The target was an XRE family transcriptional regulator from Terriglobia, or possibly one domain of it.

Target sequence: MTFDDLRARLISNLRLRVRSGEVTERSLARLTGVSQPHLHHILKGKRKLSLEMADLILRRLDMSVVDLLSPEELRERRPHR

Starting antibody Fv, with VH and VL each numbered sequentially: VH: EVQLVESGGGLVQPGKSLKLSCEASGFKISDDSMHWVRQAPGRGLESVAYINRDIDLTKYADAVKGRFTVSRDNAKNLLFLQMNILKSEDTAMYYCARKELRALYWGQGTMVTVSS VL: DIQMTQSPSSLPASLGDRVTINCQASQDVSNKLNWYQQKPGKAPKLLIYYLINLEDGVPSRFSGSGSGRDSSFTISSLESEDIGSYYCQQGFSFLTTFGPGTKLEIK

Computed backbone of the complex, before any changes:
């Protein structure tokens, strides 16, 4: 798994939260300190999400990298494959 | 050793107030989001309140919104639930819970009985 | 609000039975679905986190499967100490929600 993979999963998680109504793009922008237009472009895939911004988003949404792992990958975090 | 110990429960009349406390040990309360969850006798688990670890964000169940306030004292490692305008339907065991990996780790609870 | 449902609400079973409890979420909660056991007079105890992961110290006869919309919890061979109530819980939203619970009883 690469950092690009984790970034893509975070974007997918954010899209899910917006689609489900857990947050709006406006409230997500407010919580993270990212401008709403910038966040919109990130969610549409028109701008790249920086590592610094990804970390801030994770912290502000009460998440960690573990939230981006599949159940199987989480079971394998001490791998013996 | 991680522990959560709730206190402040008791018998109280409707319309009165009560403040619950939760003392955390073995971790810093400022590092984790914290929850209050209640269970009426013979009933299921019901979330009451949430407080975010990083930002000034609280959430409340509709049944308690406007009456209950969650807060914490990070220096003393304490979580609080101020319960105002208590109703008989607030009668329940109240649990303090720590969130880790999207799962909850619970204290033993403190009983609140709202009755005339 | 994410609504959680469970079935059955009550489950009479015999020792040694394989028992399964189902949980459904009103929306996709990703892998943020957990299972708790509660014995009478005790606080809930975490059994399964993130759909399938066994908490340390939990017997291997317990397992979880499914998705963030439809999850199942299974006890492969029921033992007398497994009697109690079982709750699913979503941790996707800030304010978490629980299923209504399943009371597991010896018949």
């Amino acid at each position: 798994m690469t950092f690009d993979d984790l970034r893509a999963r975070l974007i997918s998680n954010l899209r899910l939260r917006v689609r489900s109504g857990e947050v709006t793009e406006r409230s997500l922008a407010r919580l993270t300190g990212v401008s709403q237009p910038h966040l919109h472009h990130i969610l549409k895939g028109k701008r790249k999400l920086s590592l610094e911004m990804a970390d801030l988003i994770l912290r502000r949404l009460d998440m960690s990298v573990v939230d981006l792992l599949s159940p199987e990958e989480l079971r394998e975090r001490r791998p013996h494959r | 050793e991680v522990q959560l110990v709730e206190s402040g429960g008791g018998l109280v009349q409707p319309g009165k107030s009560l403040k619950l406390s939760c003392e955390a040990s073995g971790f810093k309360i400022s590092d984790d989001s914290m929850h209050w969850v209640r269970q009426a006798p013979g009933r299921g688990l019901e979330s009451v309140a949430y407080i975010n670890r990083d930002i000034d964000l609280t959430k409340y169940a509709d049944a308690v919104k406007g009456r209950f306030t969650v807060s914490r004292d990070n220096a003393k490692n304490l979580l609080f639930l101020q319960m105002n305008i208590l109703k008989s339907e607030d009668t329940a065991m109240y649990y303090c819970a720590r969130k880790e990996l999207r799962a909850l780790y619970w204290g033993q609870g403190t009983m609140v009985t709202v009755s005339s | 609000d994410i609504q959680m449902t469970q079935s059955p609400s009550s489950l009479p079973a015999s020792l040694g039975d394989r028992v399964t409890i189902n949980c459904q979420a009103s929306q996709d909660v990703s892998n943020k679905l957990n299972w708790y056991q509660q014995k009478p007079g005790k606080a809930p105890k975490l059994l399964i986190y993130y759909l399938i992961n066994l908490e340390d110290g939990v017997p291997s006869r317990f397992s979880g499967s499914g998705s963030g919309r439809d999850s199942s919890f299974t006890i492969s061979s029921l033992e007398s100490e497994d009697i109690g109530s079982y709750y699913c819980q979503q941790g996707f939203s800030f304010l978490t929600t629980f299923g209504p619970g399943t009371k597991l009883e010896i018949k």

Every structure and binding outcome here was computed, and none was measured.

## Candidate 1: VL 92

The mutation was F to E at VL position 92, where phenylalanine lay against target L16 and R17 and hydrogen-bonded to R17 through its own backbone. The modeled complex suggested looser binding than for the starting design, which remained the running best. Glutamate formed a salt bridge with R17, but this apparently could not repay the lost packing and backbone bond.

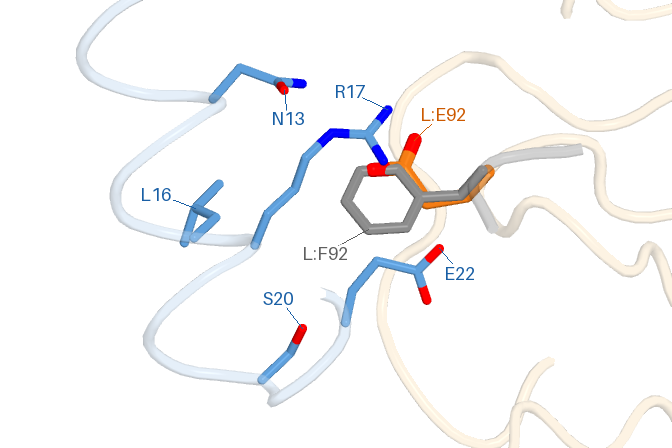
F to E at VL 92 near target L16 and R17, with the old side chain gray, the new one orange and target residues blue. Each close-up shows one of several predicted models, with close polar atoms joined by dashes; the text counts only contacts that most of the models share.

## Candidate 2: VH 33

S became N at VH position 33, replacing a serine hydrogen-bonded to target D62. Predicted affinity declined sharply. The complex could not be placed reliably, so crowding by the larger amide was only a possible explanation.

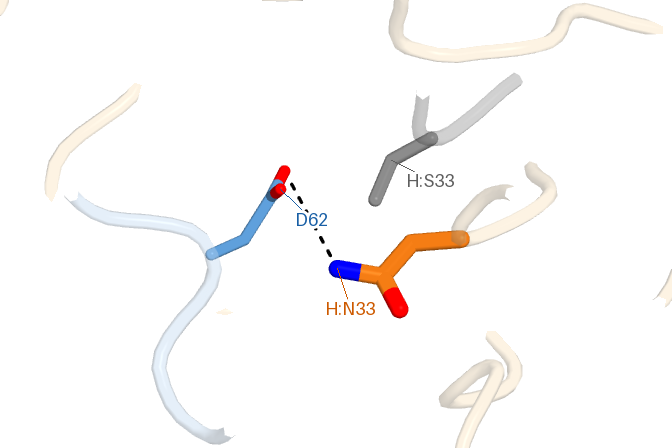
S to N at VH 33, with target D62.

## Candidate 3: VL 28

D became N at VL position 28, which rested against target L16. The interface was predicted to bind about as before, and the mutation was not kept. Asparagine preserved that contact, suggesting the charge mattered little, although VL L51 lost touch with target P71.

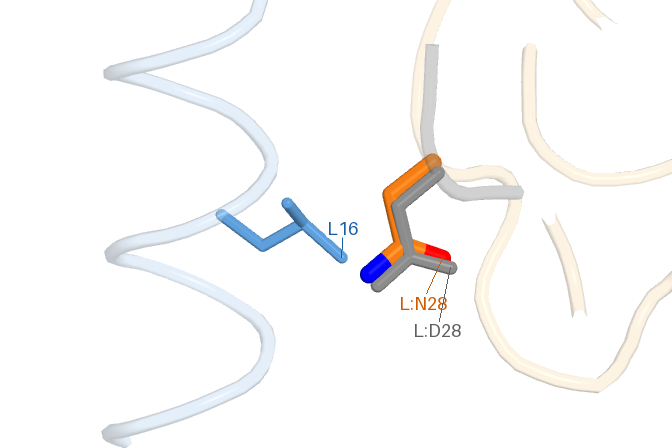
D to N at VL 28, with target L16.

## Candidate 4: VH 101

L became R at VH position 101, where leucine only grazed target V66. Adding this mutation was expected to weaken binding. Arginine approached target D62 and D67 only marginally, so its charge seemed to find no useful partner.

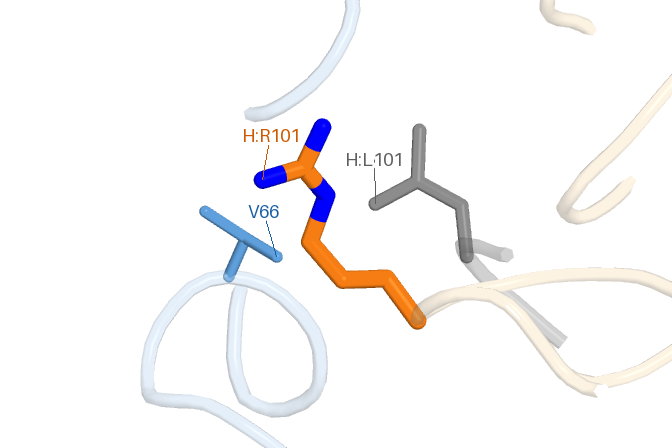
L to R at VH 101, with target V66.

## Candidate 5: VH 33

S became D at VH position 33, the serine bonded to target D62. The variant was predicted to bind far less avidly than the running best. No dependable binding geometry emerged. Repulsion from D62 was plausible, but neutral asparagine had also fared badly, so size may have mattered too.

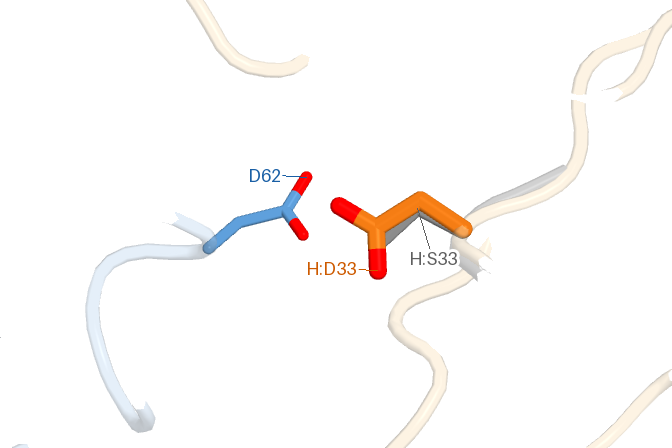
S to D at VH 33 with target D62, the variant overlaid on the earlier design's pose.

## Candidate 6: VL 28

D became Y at VL position 28, beside target L16. Per the model, this probably left affinity about the same, and the running best stood. Tyrosine still touched L16, while VL N31 lost its hydrogen bond to the target L69 backbone. The extra bulk brought no evident benefit.

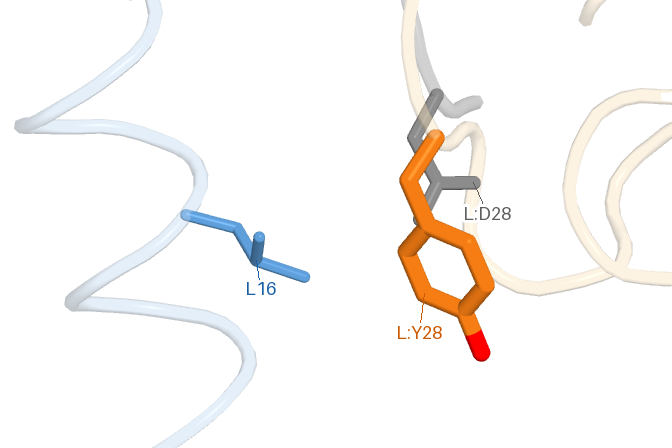
D to Y at VL 28, with target L16.

## Candidate 7: VH 50, 55 and 102

Three VH mutations came together: Y to D at position 50, I to V at 55 and R to Y at 102. Respectively, the old residues had hydrogen-bonded to target D62, packed against L31 and R60, and brushed D67. Modeling suggested much looser binding and gave no trustworthy arrangement. Placing an acid near D62 may have hurt, but no mutation was isolated.

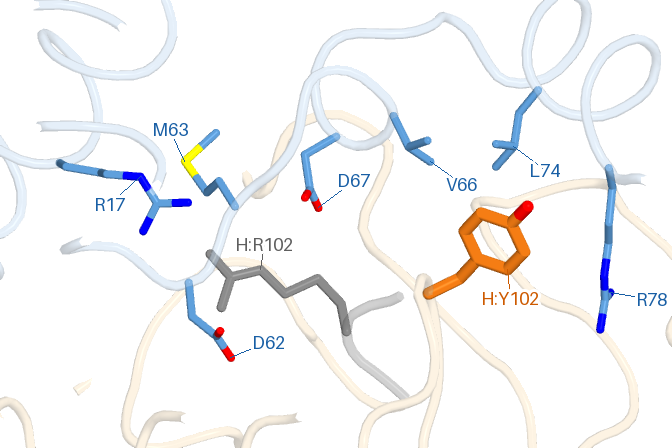
R to Y at VH 102, with target residues including R17, D62 and D67.

## Candidate 8: VH 54

D became E at VH position 54, where aspartate lay against target R59 and R60 and formed a salt bridge with R60. Predicted affinity improved, making this the running best. Glutamate packed and paired with R59 instead, its longer reach perhaps suiting that helical arginine. Elsewhere, VL N53 traded contact with target L74 for a hydrogen bond to the P71 backbone.

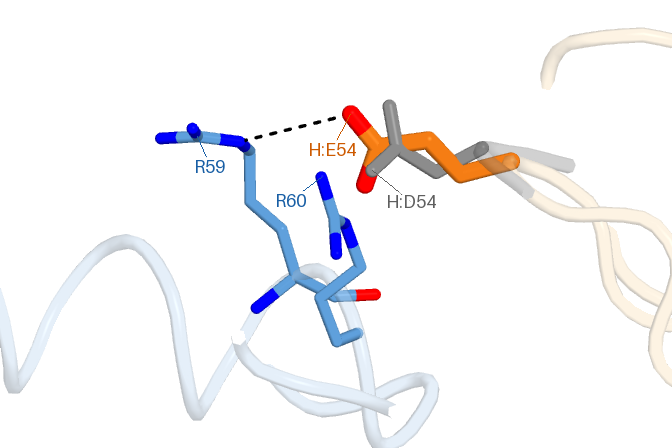
D to E at VH 54, with target R59 and R60.

## Candidate 9: VH 101

L to R at VH position 101 was tried on the new running best, where leucine packed against target V66. The interface was predicted to bind far worse. Arginine found no stable partner. VL K32 and VL Y50 gained contacts with target D67, but other binder residues lost theirs with M63, E72 and L74, suggesting a wider disturbance.

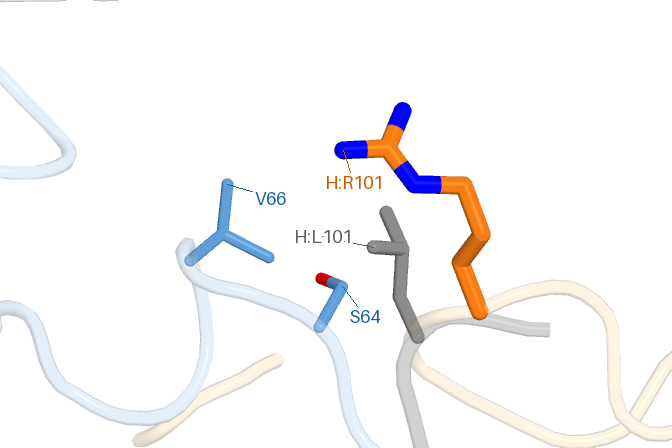
L to R at VH 101 with target S64 and V66, the old binder overlaid on the new pose.

## Candidate 10: VH 53, VL 52 and 94

The mutations were R to S at VH position 53, I to L at VL 52 and F to D at VL 94. The arginine had bonded to target D62 and the M63 backbone, and the isoleucine had touched P71, E72 and R75. The phenylalanine had contacted L61 and E22, bonding to E22 through its backbone.

Together they were expected to weaken binding. Serine still bonded to D62, but leucine kept only P71, and aspartate lost L61 while sitting near negatively charged E22. Lost packing and repulsion may have outweighed a new salt bridge from VH K59 to target E22.

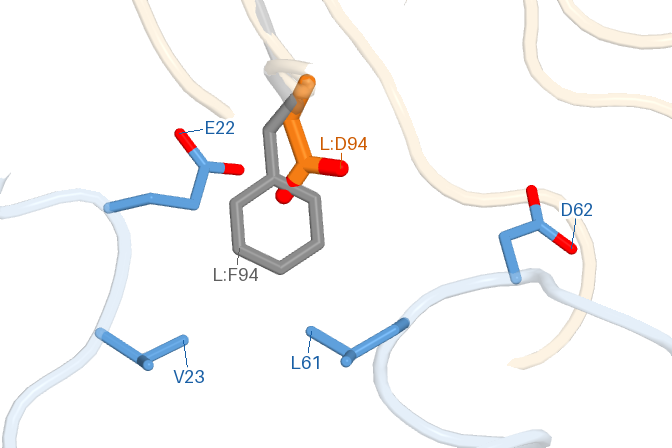
F to D at VL 94, with target E22, V23, L61 and D62.

## Candidate 11: VL 32

K became Y at VL position 32, where lysine lay against target D67 and hydrogen-bonded to its backbone. The variant was predicted to bind more avidly and became the running best, retaining VH E54. Tyrosine preserved those contacts and added a hydrogen bond to target N13, probably helping by linking two target helices. VL Q27 and VL Y50 also gained bonds, to target S20 and the D67 backbone, though some packing was lost elsewhere.

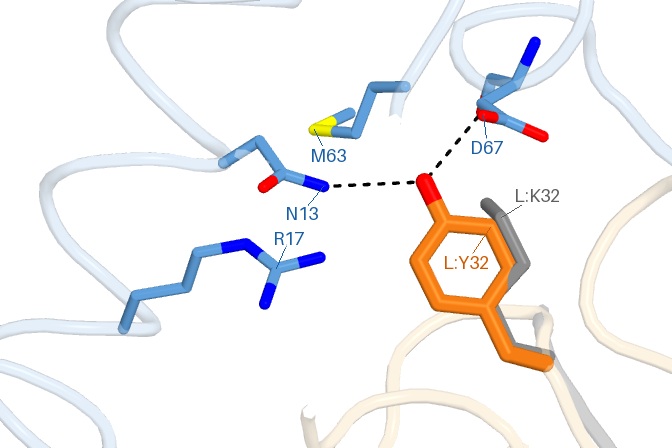
K to Y at VL 32, with target N13, R17, M63 and D67.

## Candidate 12: VH 100

E became F at VH position 100, removing salt bridges to target R78 and R81. Per the model, affinity probably changed little, and the mutation was not kept. Phenylalanine settled against target P79 and R81, while VL E55 paired with R78, so this end of the target seemed to accept alternative contacts.

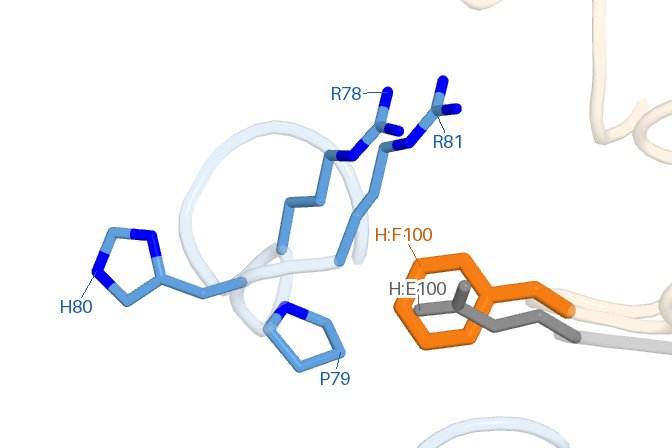
E to F at VH 100, with target R78 through R81.

## Candidate 13: VH 52, 53 and 54

In VH, N became Q at position 52, R became K at 53 and E became Y at 54. The asparagine had skimmed target R60 and D62, the arginine had bonded to D62 and the M63 backbone, and the glutamate had paired with R59.

The modeled complex suggested essentially unchanged binding, so the running best stood. Glutamine bonded to the R60 backbone and touched D62, lysine hardly reached D62, and tyrosine lay against R59. New contacts may have offset the lost salt bridges.

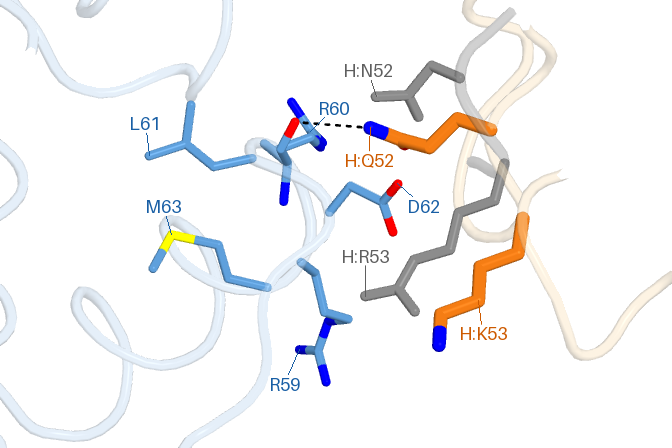
N to Q at VH 52 and R to K at VH 53, with target R59 through M63.

## Candidate 14: VH 33 and 102, VL 28

This candidate combined S to Y at VH position 33, R to K at VH 102 and D to F at VL 28. The serine had bonded to target D62, the arginine to D67 and the D62 backbone, and the aspartate had touched L16.

Predicted affinity fell steeply. Tyrosine bonded to the target R59 backbone and only packed against D62, lysine moved its salt bridge from D67 to D62, and phenylalanine kept L16. VH R53 also lost its bonds. Earlier results made VH 33 the leading suspect, without isolating it.

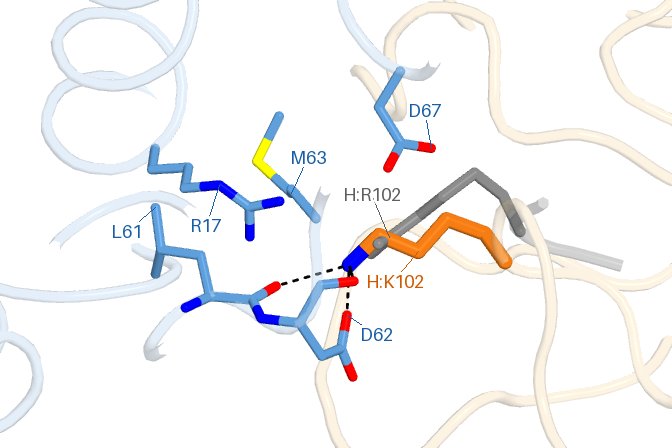
R to K at VH 102, with target residues including D62 and D67.

## Candidate 15: VH 99 and 101, VL 27

K became N at VH position 99, L became K at VH 101 and Q became W at VL 27. The old residues had, respectively, formed a salt bridge with target D62, packed against V66 and R78, and hydrogen-bonded to S20.

The interface was predicted to bind worse. Asparagine scarcely reached D62, lysine sat near positively charged R78, and tryptophan touched target R19 and S20 without the hydrogen bond. Any of these could have contributed.

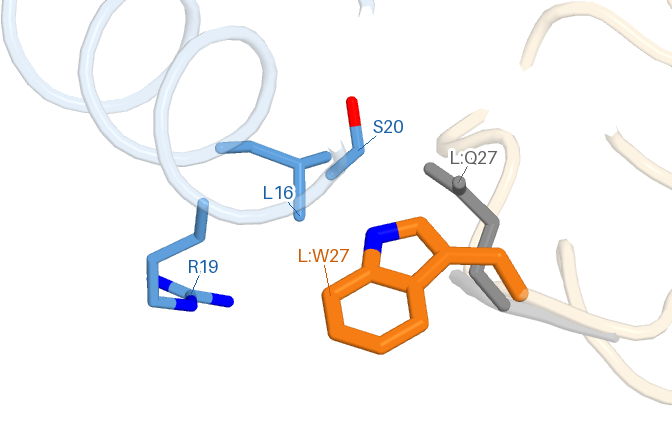
Q to W at VL 27, with target L16, R19 and S20.

## Candidate 16: VH 52, 53 and 101

In VH, N became H at position 52, R became Y at 53 and L became R at 101. The asparagine had lightly touched target R60 and D62, the arginine had bonded to D62 and the M63 backbone, and the leucine had contacted V66 and R78.

The combination was expected to tighten binding and became the running best. Histidine packed against R60 and hydrogen-bonded to the target R59 and R60 backbone, tyrosine rested against D62, and VH K99 gained a bond to the D62 backbone. The new arginine made no lasting contact and had twice been unfavorable alone, so the pair at 52 and 53 probably supplied the gain, though this was not tested separately.

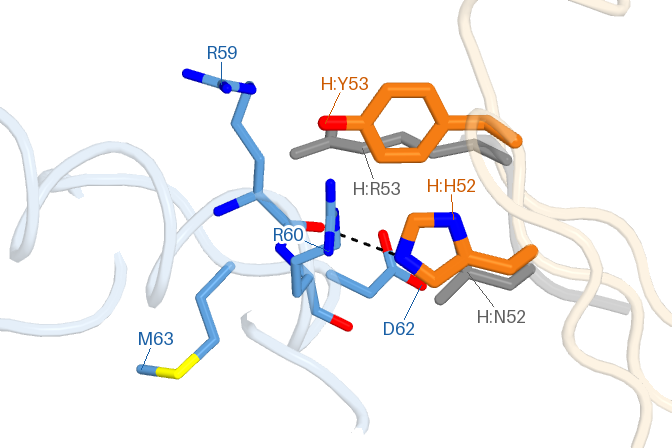
R to Y at VH 53 and N to H at VH 52, with target R59, R60, D62 and M63.

## Candidate 17: VL 50

Y became K at VL position 50, where tyrosine packed against target V66 and L74 and hydrogen-bonded to D67. The variant was predicted to bind about as well as the running best and was not kept. Lysine bonded to the target backbone at V66, D67 and L69 and touched P71 and L74, apparently an even exchange, while VH K99 lost its bond to the D62 backbone.

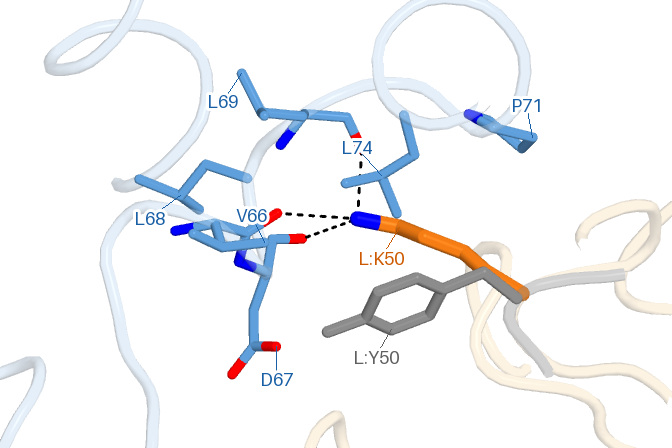
Y to K at VL 50, with target residues including V66, D67, L69 and L74.

## The resulting design

Candidate 16 was the overall best, with a confidently modeled interface and far better predicted binding than the start. It carried VH H52, Y53, E54 and R101, and VL Y32.

Final sequence: VH: EVQLVESGGGLVQPGKSLKLSCEASGFKISDDSMHWVRQAPGRGLESVAYIHYEIDLTKYADAVKGRFTVSRDNAKNLLFLQMNILKSEDTAMYYCARKERRALYWGQGTMVTVSS VL: DIQMTQSPSSLPASLGDRVTINCQASQDVSNYLNWYQQKPGKAPKLLIYYLINLEDGVPSRFSGSGSGRDSSFTISSLESEDIGSYYCQQGFSFLTTFGPGTKLEIK

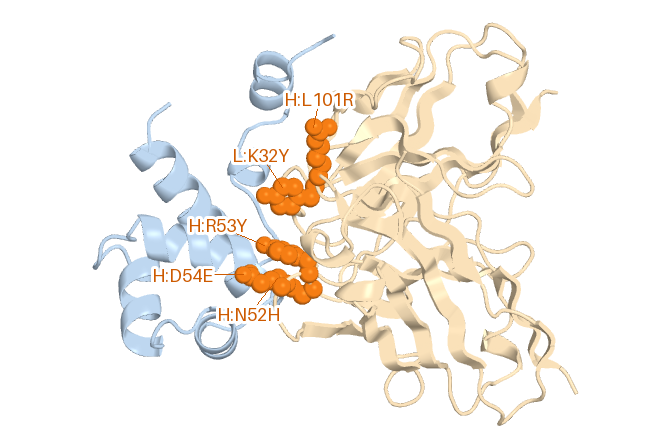
The final complex, with target pale blue, binder pale orange and side chains changed from the start as orange spheres.

## What the predictions favored

The predictions favored surrounding target D62 with a small hydroxyl at VH 33, tyrosine at VH 50 and lysine at VH 99, with VH R102 reaching D67. Every candidate replacing one of these fared worse, although only VH 33 was tested alone. Beside target R59 and R60, they favored glutamate over aspartate at VH 54, and probably histidine at VH 52 together with tyrosine at 53.

In VL, they favored tyrosine at 32, linking target N13 and D67, and phenylalanine at 92 against L16 and R17. Hydrophobic residues at VL 52 and 94 also looked worth keeping. VL 28, VL 50 and VH 100 tolerated substitutions without a predicted gain.

The changes to avoid were larger side chains at VH 33, acids near target D62 or E22, and trading the VL 92 ring for a salt bridge. Positive charge at VH 101 had no demonstrated benefit despite surviving in the final design, so restoring leucine there remained worth testing.